Engineer: The target is a sphingosine/diacylglycerol kinase-related protein from Desulfuromonadia.

Target sequence: MTRRCFLIVNPTSGSYSQRTVDQIMAGLRERGLAPELMPTGSAADPALFAARLCAQHSDPLVIVAGGDGTVNGVLNGLVPGRATLGVVPLGTANVLARELGISSVADALDRLARGTTRPISVGEIERDGEKRRFLLMAGAGMDGAVVRGVRLSEKRVIGKGAYLLSALRVLLSWDRSELRVTGGGRSLSCHGVIVCNAAKYGGNFVLAPEADLFSPGFQVLCIEGGRLAYLKLGLMLLSGRGAPPSCVTSFAATELELSGDKAVQLDGDYFCCTPLHIRTLPELVRLVV

Starting minibinder sequence: MDEELYKLFKKLYKALANFDEKKIEKTIKKLRKKGLKNPKEIISFLADQVEKSKDDDLIEFYVLVGLMYYMYVQMKEYRKKKKQ

Predicted complex (target, then binder):
């Protein structure tokens, strides 16, 4: 039987071409799927489309062919348990596709046709009634300050090096204040916290090897030391190691309260400052694997 | 750390701080001859030294030269991609 699916694409994406979209549409049909094209017109559309499809269908197969921002938008609009999600790697980072080991567009389409799925959980931050879901990580403290401080002019010249320049500026202006992390049966003060839903930081560097996108809950990494602890953590990440016990206090949690006044990043984008609440949204969506 | 290797990393640190690409590359070639053949091995070696050391000044030195070296590598790779 031919299964309907809904292909969400962002026409303004740098990777977009009508030829590529046509090839994906044809490839889906060749594999026995019935795709309906849903191009976005604004940043709000991925979430609106996801919510609408969940309202109109009993198990919509939602396919994102685009970048991580479009994937995050869709995740923010999904009704828990109501949808199946697949990804086709057309963006630059393609974090979710890389997590799944998707090697090509053709591989993505083969997986969509096979239809094997695993449920995934995401994180949800709430501050003053505003909610935002994140797929991989939330970082409060230096991590959030670094992301907030990235300059586009530097990024255009040295790429990822702009994050290192921001890190240097944050270290020179080191904020000694602390935040309190409460959750997982723990309450502790630290300079910063990284809440990991998945193992890799930035899609490339293993930070929390025990974190698993396919299991509800977080690995929480609290950085209690000063500037040297952050510097050590940086080098260890670059060397391919996880966060060593000498740099962090680590524990599992499904719900956290963060106090203090620290900058927060979600999946690489600045969001807000603490205080805030974080919880896992278990089994938000069935992900094609 | 081997005293000869330590001297090479001090030279690398100084060259990186001065943005002296010729000295950086010359020092990297010497590190390669000592068995640190690529950026991954250099970073991993420095991470090993950080884990073994209890001297905060040495730890800071190893971390700083490692992070500065990584930035240099990223800048070189970025320039290479732009020329293509």
């Amino acid at each position: 039987m031919t299964r309907r699916c809904f292909l969400i694409v962002n026409p303004t994406s740098g990777s977009y071409s009508q030829r590529t979209v046509d090839q994906i549409m044809a490839g889906l049909r060749e594999r026995g799927l019935a795709p309906e094209l849903m191009p976005t017109g604004s940043a709000a559309d991925p979430a609106l489309f996801a919510a609408r499809l969940c309202a109109q269908h009993s198990d919509p197969l939602v396919i994102v062919a685009g970048g991580d921002g479009t994937v995050n938008g869709v995740l923010n609009g999904l009704v828990p348990g109501r949808a199946t999600l697949g990804v086709v790697p057309l963006g630059t980072a393609n974090v979710l596709a890389r997590e799944l080991g998707i090697s090509s567009v053709a591989d993505a389409l083969d997986r969509l046709a096979r239809g094997t799925t695993r449920p995934i959980s995401v994180g949800e931050i709430e501050r003053d009634g505003e909610k935002r879901r994140f797929l991989l990580m939330a970082g409060a403290g230096m991590d959030g300050a670094v992301v907030r401080g990235v300059r586009l002019s530097e990024k255009r010249v040295i790429g990822k090096g702009a994050y290192l320049l921001s890190a240097l500026r944050v270290l020179l202006s080191w904020d000694r204040s602390e935040l309190r992390v409460t959750g997982g049966g723990r309450s502790l003060s630290c300079h910063g916290v990284i809440v990991c839903n998945a193992a890799k930081y930035g899609g490339n560097f293993v930070l929390a090897p025990e974190a698993d996108l396919f299991s509800p809950g977080f690995q929480v990494l609290c950085i209690e030391g000063g500037r040297l602890a952050y510097l050590k953590l940086g080098l260890m990440l670059l060397s391919g190691r996880g966060a060593p016990p000498s740099c962090v206090t680590s524990f599992a949690a499904t719900e956290l309260e963060l106090s203090g006044d620290k900058a927060v990043q979600l999946d690489g984008d600045y969001f807000c400052c603490t205080p805030l609440h974080i919880r896992t949204l278990p089994e938000l969506v069935r992900l094609v694997v | 750390m081997d005293e000869e290797l330590y001297k090479l990393f001090k030279k690398l640190y100084k060259a990186l701080a001065n943005f002296d690409e010729k000295k950086i590359e010359k020092t990297i070639k010497k590190l390669r001859k000592k068995g640190l053949k690529n950026p991954k091995e250099i970073i991993s070696f420095l991470a090993d030294q950080v884990e073994k050391s209890k001297d905060d000044d040495l730890i800071e030195f190893y971390v700083l030269v490692g992070l500065m070296y990584y930035m240099y590598v990223q800048m070189k790779e970025y320039r290479k991609k732009k020329k293509q």

Analyst: Every structure and binding outcome discussed here is a computational prediction, not a measurement.

Engineer: Does Q74->L in the binder help or hurt?

Analyst: Neither, by prediction. Binder Q74, on helix 4, has no stable contact with the target, and leucine only grazes target L164. It probably buries too little surface to matter. The starting design remains the parent sequence.

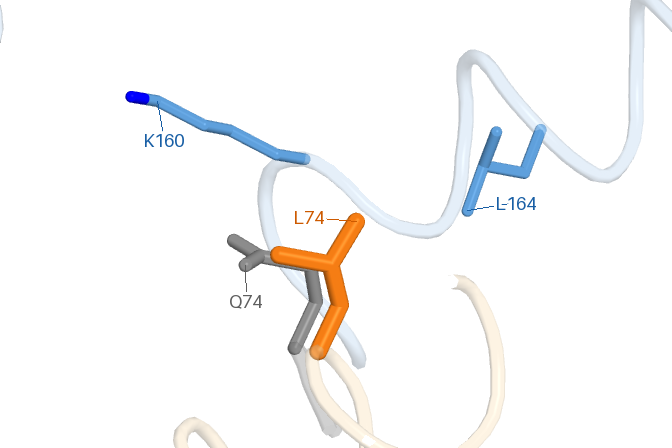
Q74->L near target K160 and L164, with the old side chain gray, the new one orange and target residues blue. Only one of the repeated predictions is pictured each time, with dashes for its possible hydrogen bonds; only those that persist from model to model count as bonds in the text.

Engineer: Can the I43->Q mutant out-bind the parent sequence?

Analyst: No, it is predicted to fall short. On binder helix 3, I43 rests against target L235, L238 and S239, whereas glutamine just brushes L235 and S239. A polar amide is likely a poorer partner for those leucines, so I43 stays.

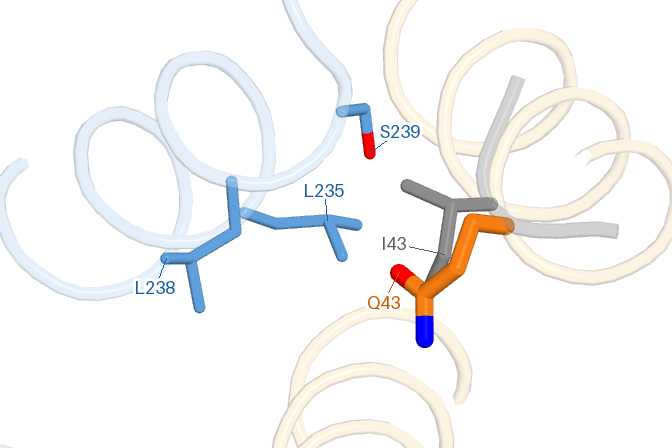
I43->Q beside target L235, L238 and S239.

Engineer: True or false: the V50->I mutant and the parent sequence bind about equally.

Analyst: False; its computed binding is worse. Binder V50, on helix 3, meets target K232 and M236. Isoleucine keeps both and adds target L235, which binder L67 now engages too. These added contacts don't explain the decline. Valine is retained.

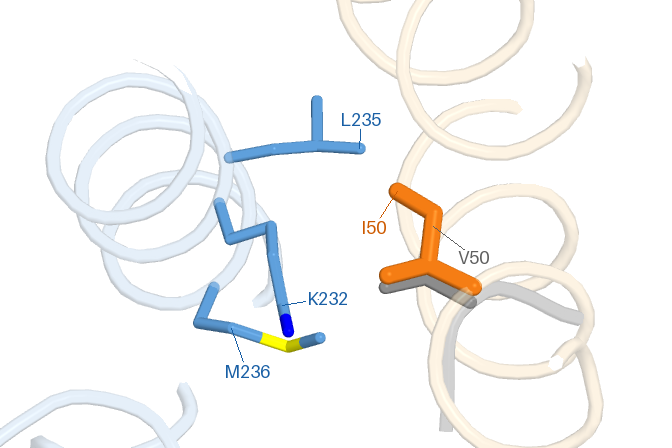
V50->I with target K232, L235 and M236.

Engineer: Tell me whether the I59->V mutant gains or loses affinity.

Analyst: Neither; predicted affinity is about the same. Both side chains lie against target L228 and K232 from binder helix 4, so isoleucine's extra carbon seems dispensable. The mutation is not carried forward.

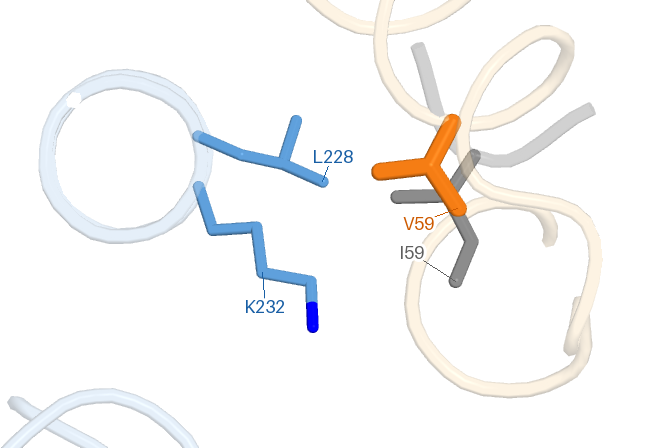
I59->V next to target L228 and K232.

Engineer: Is A47->N a help or a hindrance?

Analyst: A large hindrance, in the predictions. Binder A47, on helix 3, tucks its methyl group against target M236 and R241. The mutant has no reliable placement on the target, so its contacts are unknown, but a larger, polar side chain plausibly doesn't fit this close approach. Alanine stays.

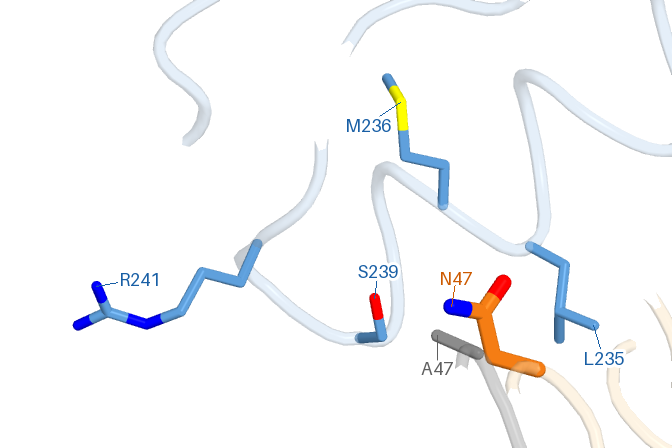
A47->N among target L235, M236, S239 and R241.

Engineer: Can V63->K bind more tightly than the parent sequence?

Analyst: No, its modelled binding falls far short. Binder V63, on helix 4, sits against target L231, K232 and L235. With lysine, the binding arrangement becomes uncertain. A long, charged side chain may be hard to accommodate among leucines and beside another lysine. The mutation is dropped.

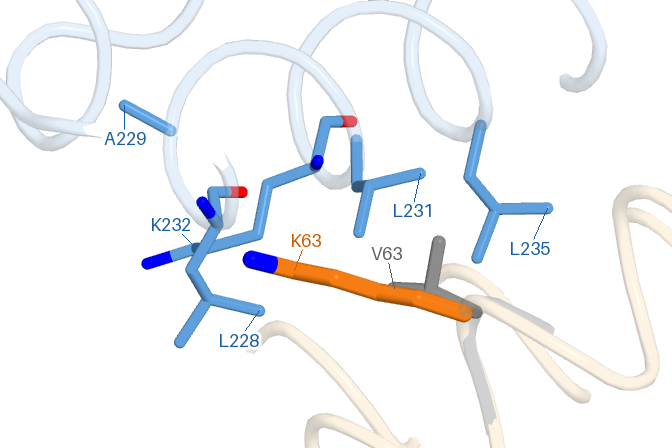
V63->K laid onto the parent sequence's pose, near target L228, L231, K232 and L235.

Engineer: Claim: L67->I leaves binding about where it is. True or false?

Analyst: True, as predicted. Binder L67, on helix 4, only skims target L164, L231, G234, L235 and L238, and isoleucine skims just L231 and L238. Elsewhere, binder I43, V63 and Y78 lose their packing against target L235, K232 and R156 respectively, at no evident cost. Neither isomer seems to engage this hydrophobic patch firmly, and the parent sequence stands.

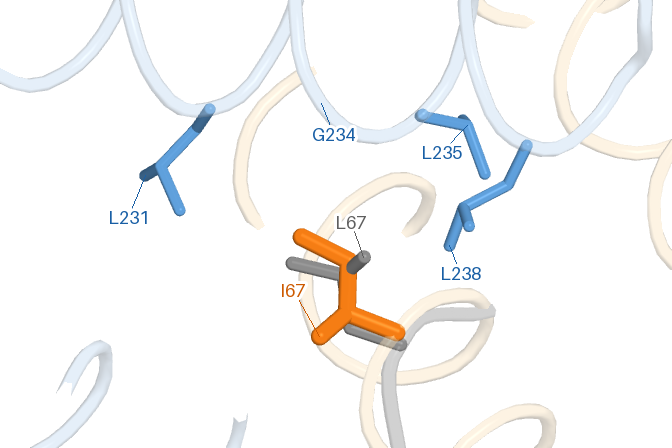
L67->I facing target L231, G234, L235 and L238.

Engineer: Does the S44->G mutant gain affinity or lose it?

Analyst: Neither, computationally. Binder S44, on helix 3, hydrogen-bonds to target R241 through both backbone and side chain. Glycine preserves the backbone bond, which suggests that the hydroxyl adds little. The parent sequence keeps serine.

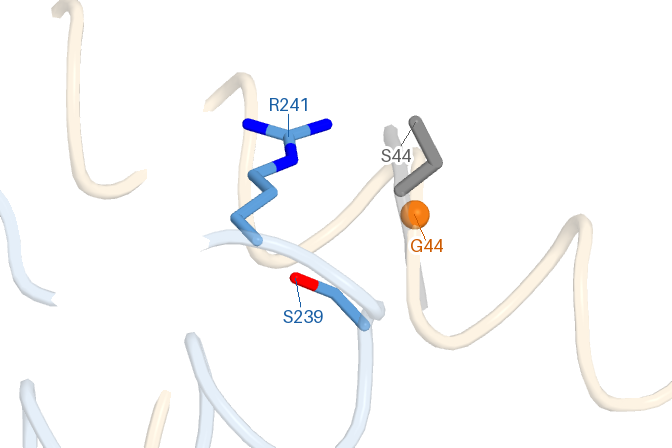
S44->G beside target S239 and R241.

Engineer: Does D56->E + Y78->H help or hurt?

Analyst: It is predicted to do neither. These binder positions lie toward opposite ends of helix 4. Either acid at 56 leans on target L228. Histidine at 78, like tyrosine, lies along target R156 through G159 and hydrogen-bonds to the backbone of R156. Similar chemistry appears to do the same job at each site, and neither mutation is adopted.

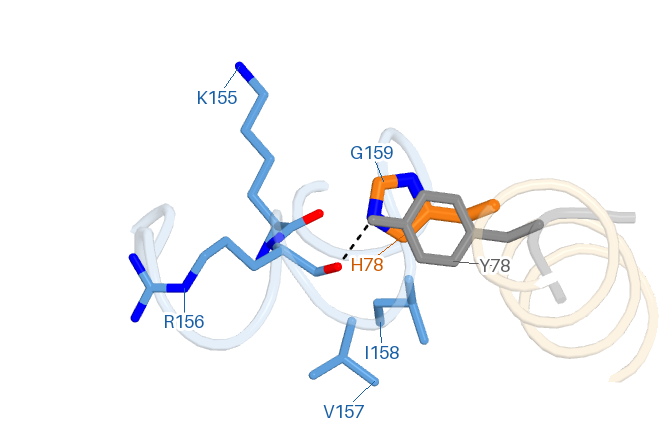
Y78->H along target R156, V157, I158 and G159.

Engineer: Can the G66->L mutant beat the parent sequence?

Analyst: No, it is expected to bind far worse. Binder G66, on helix 4, makes only glancing contact with target L235, and the mutant cannot be placed with confidence. There may be no room for a bulky side chain, so a light contact need not mean a cavity to fill. Glycine stays.

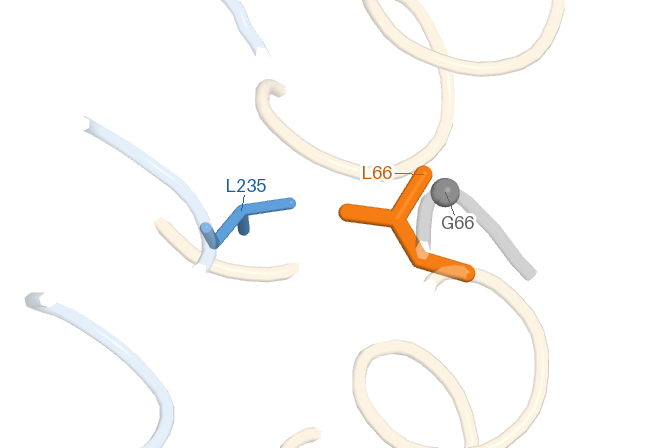
G66->L opposite target L235.

Engineer: True or false: Q74->D + K82->Y binds about as well as the parent sequence.

Analyst: True, according to the predictions. On binder helix 4, aspartate at 74 touches target K160 where glutamine has no lasting partner, though no salt bridge appears. At 82, tyrosine gives up lysine's faint contact with target R156. Both positions look peripheral, and the parent sequence is unchanged.

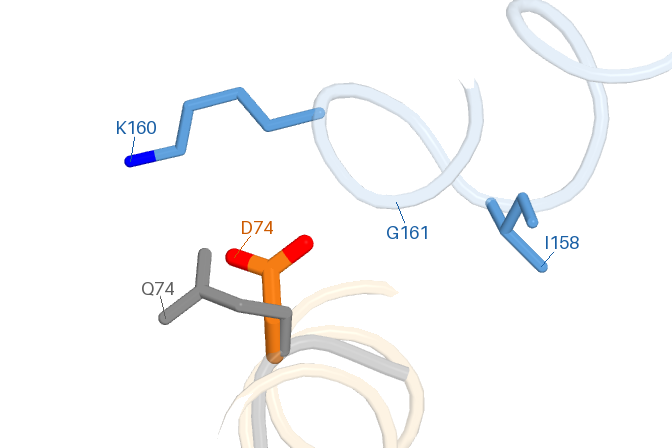
Q74->D near target I158, K160 and G161.

Engineer: Tell me whether L67->T + Y70->I gains or loses affinity.

Analyst: It loses a great deal of predicted affinity. On binder helix 4, Y70 lies against target L164 and L238, while L67 loosely borders the same patch. The mutant has no dependable bound structure. Losing the aromatic ring, putting a polar group near leucines, or both could be responsible; the pair doesn't separate them. Neither is kept.

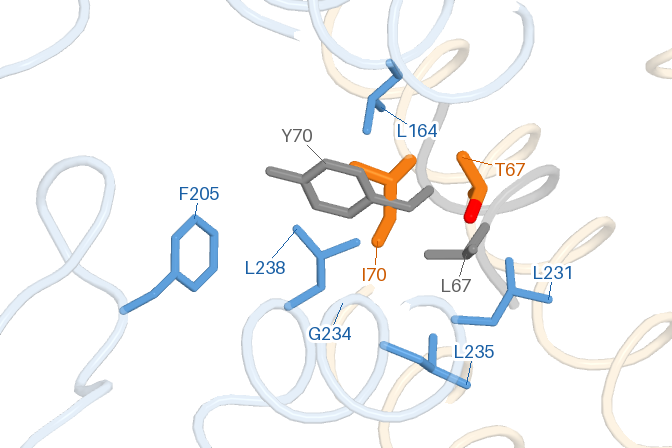
L67->T + Y70->I with target L164, L231, L235 and L238.

Engineer: Does L67->M + M71->L help or hurt?

Analyst: It helps predicted binding. Where leucine at binder 67 only skims the surface, methionine settles against target L164, L168, L171 and L238. A turn along helix 4, position 71 trades target L164 for G161 and keeps L165.

Other contacts shift too. Binder A47 and V50 pick up target L235 as binder I43 loses it, binder E60 gains target L231, and binder V63 leaves target K232. Methionine's flexible, unbranched chain may reach farther into the leucine-rich patch, but neither mutation can be credited alone. This mutant becomes the parent sequence.

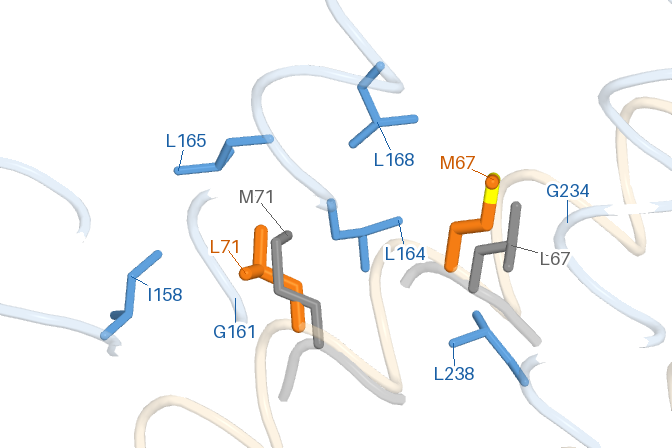
L67->M + M71->L among target G161, L164, L165, L168 and L238.

Engineer: Can V63->S out-bind this new parent sequence?

Analyst: Yes, it is predicted to. Binder V63 contacts target L231 and L235, and serine retains only L231. However, binder L64 now meets target L231, binder M67 adds target G234, and binder M68 reaches target L168, while binder I43 loses target L238. A smaller residue may let helix 4 seat more closely. S63 joins M67 and L71 in the parent sequence.

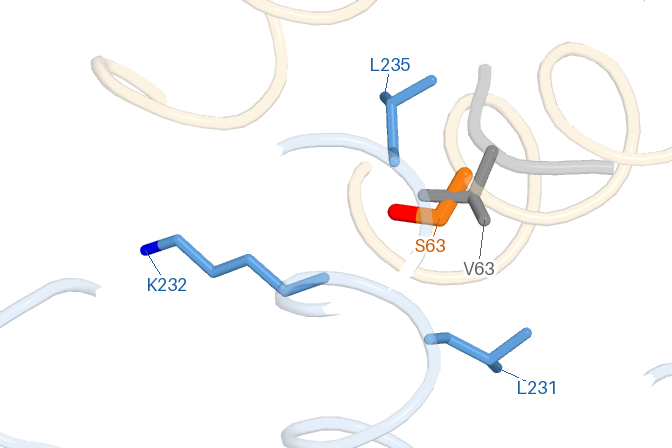
V63->S beside target L231, K232 and L235.

Engineer: Claim: the S63->K mutant and the parent sequence bind about equally. True or false?

Analyst: False; modelled binding is far worse. Binder S63 nestles against target L231, whereas lysine again leaves the complex without a trustworthy arrangement. Taken together, serine, valine and lysine suggest that space here is tight, though lysine's charge may also count against it. Serine stays.

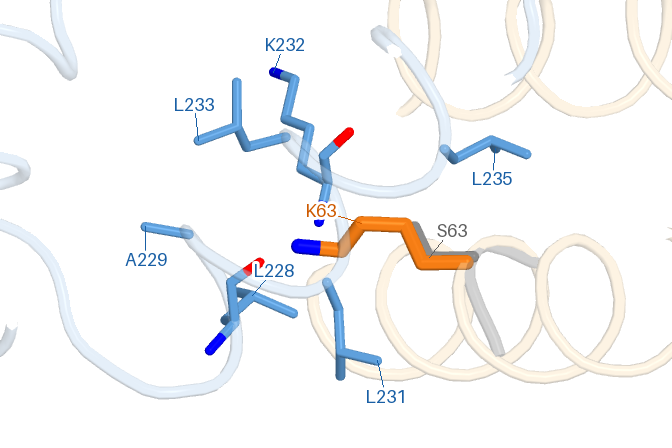
S63->K laid onto the parent sequence's pose, near target L228, L231, K232 and L235.

Engineer: Does E60->A + M67->N gain or lose affinity?

Analyst: Its predicted affinity drops sharply. On helix 4, binder E60 forms a salt bridge with target R227 and rests on L231; alanine merely brushes L228 and L231. Asparagine at binder 67 keeps target L164 and hydrogen-bonds to the backbone of L231, but gives up L168, L171, G234 and L238.

Binder M68 also loses target L168, although binder I43 regains target L235 and L238, and binder L46 reaches L235. The lost salt bridge, the lost hydrophobic packing or both could explain the drop. Neither mutation is kept.

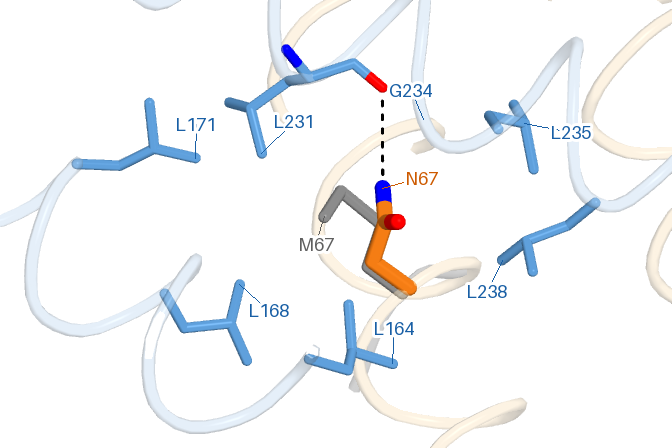
M67->N with target L164, L168, L171, L231 and L238.

Engineer: Which design comes out best overall?

Analyst: The one carrying V63->S + L67->M + M71->L. It is predicted to bind far better than the starting design, with a confidently modelled interface.

Final sequence: MDEELYKLFKKLYKALANFDEKKIEKTIKKLRKKGLKNPKEIISFLADQVEKSKDDDLIEFYSLVGMMYYLYVQMKEYRKKKKQ

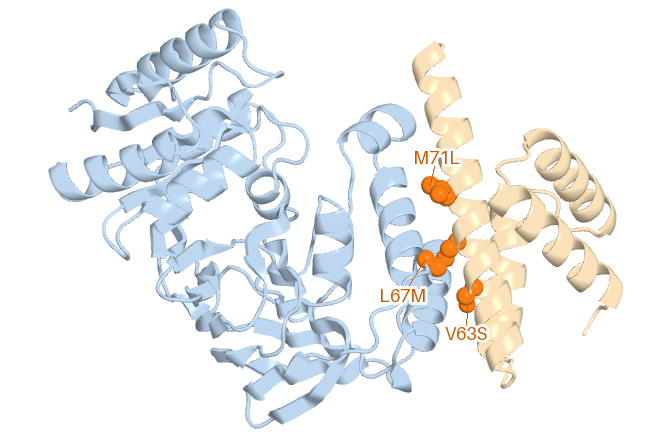
The whole final complex, with the target pale blue, the binder pale orange and the side chains changed by V63->S + L67->M + M71->L as orange spheres.

Engineer: What does this target want from a binder?

Analyst: The predictions favor hydrophobic side chains along binder helix 4, facing the target's leucine-rich surface. M67 and L71, favored as a pair, cover target L164, L165, L168, L171 and L238, with binder L64, M68 and Y70 alongside. They also favor small residues where the binder seems to approach closely: alanine at 47, serine at 63 and glycine at 66. On binder helix 3, isoleucine is preferred to glutamine at 43, and valine to isoleucine at 50.

Polar contacts border this core. Binder D48 and E51 form salt bridges with target R241, and binder E60 with target R227, though no mutant isolates their value. Binder 78 offers a ring and a hydrogen bond to the target's R156 backbone, as either tyrosine or histidine. The changes tried at binder 44, 56, 59, 74 and 82 make little predicted difference.

The predictions argue most strongly against asparagine at binder 47, lysine at 63 and leucine at 66. They also disfavor both mutants with a polar residue at 67, though each removes Y70 or E60 as well. Added bulk and added contacts alone are no guide to better predicted binding: this surface appears to want hydrophobic reach at some positions and clearance right beside them.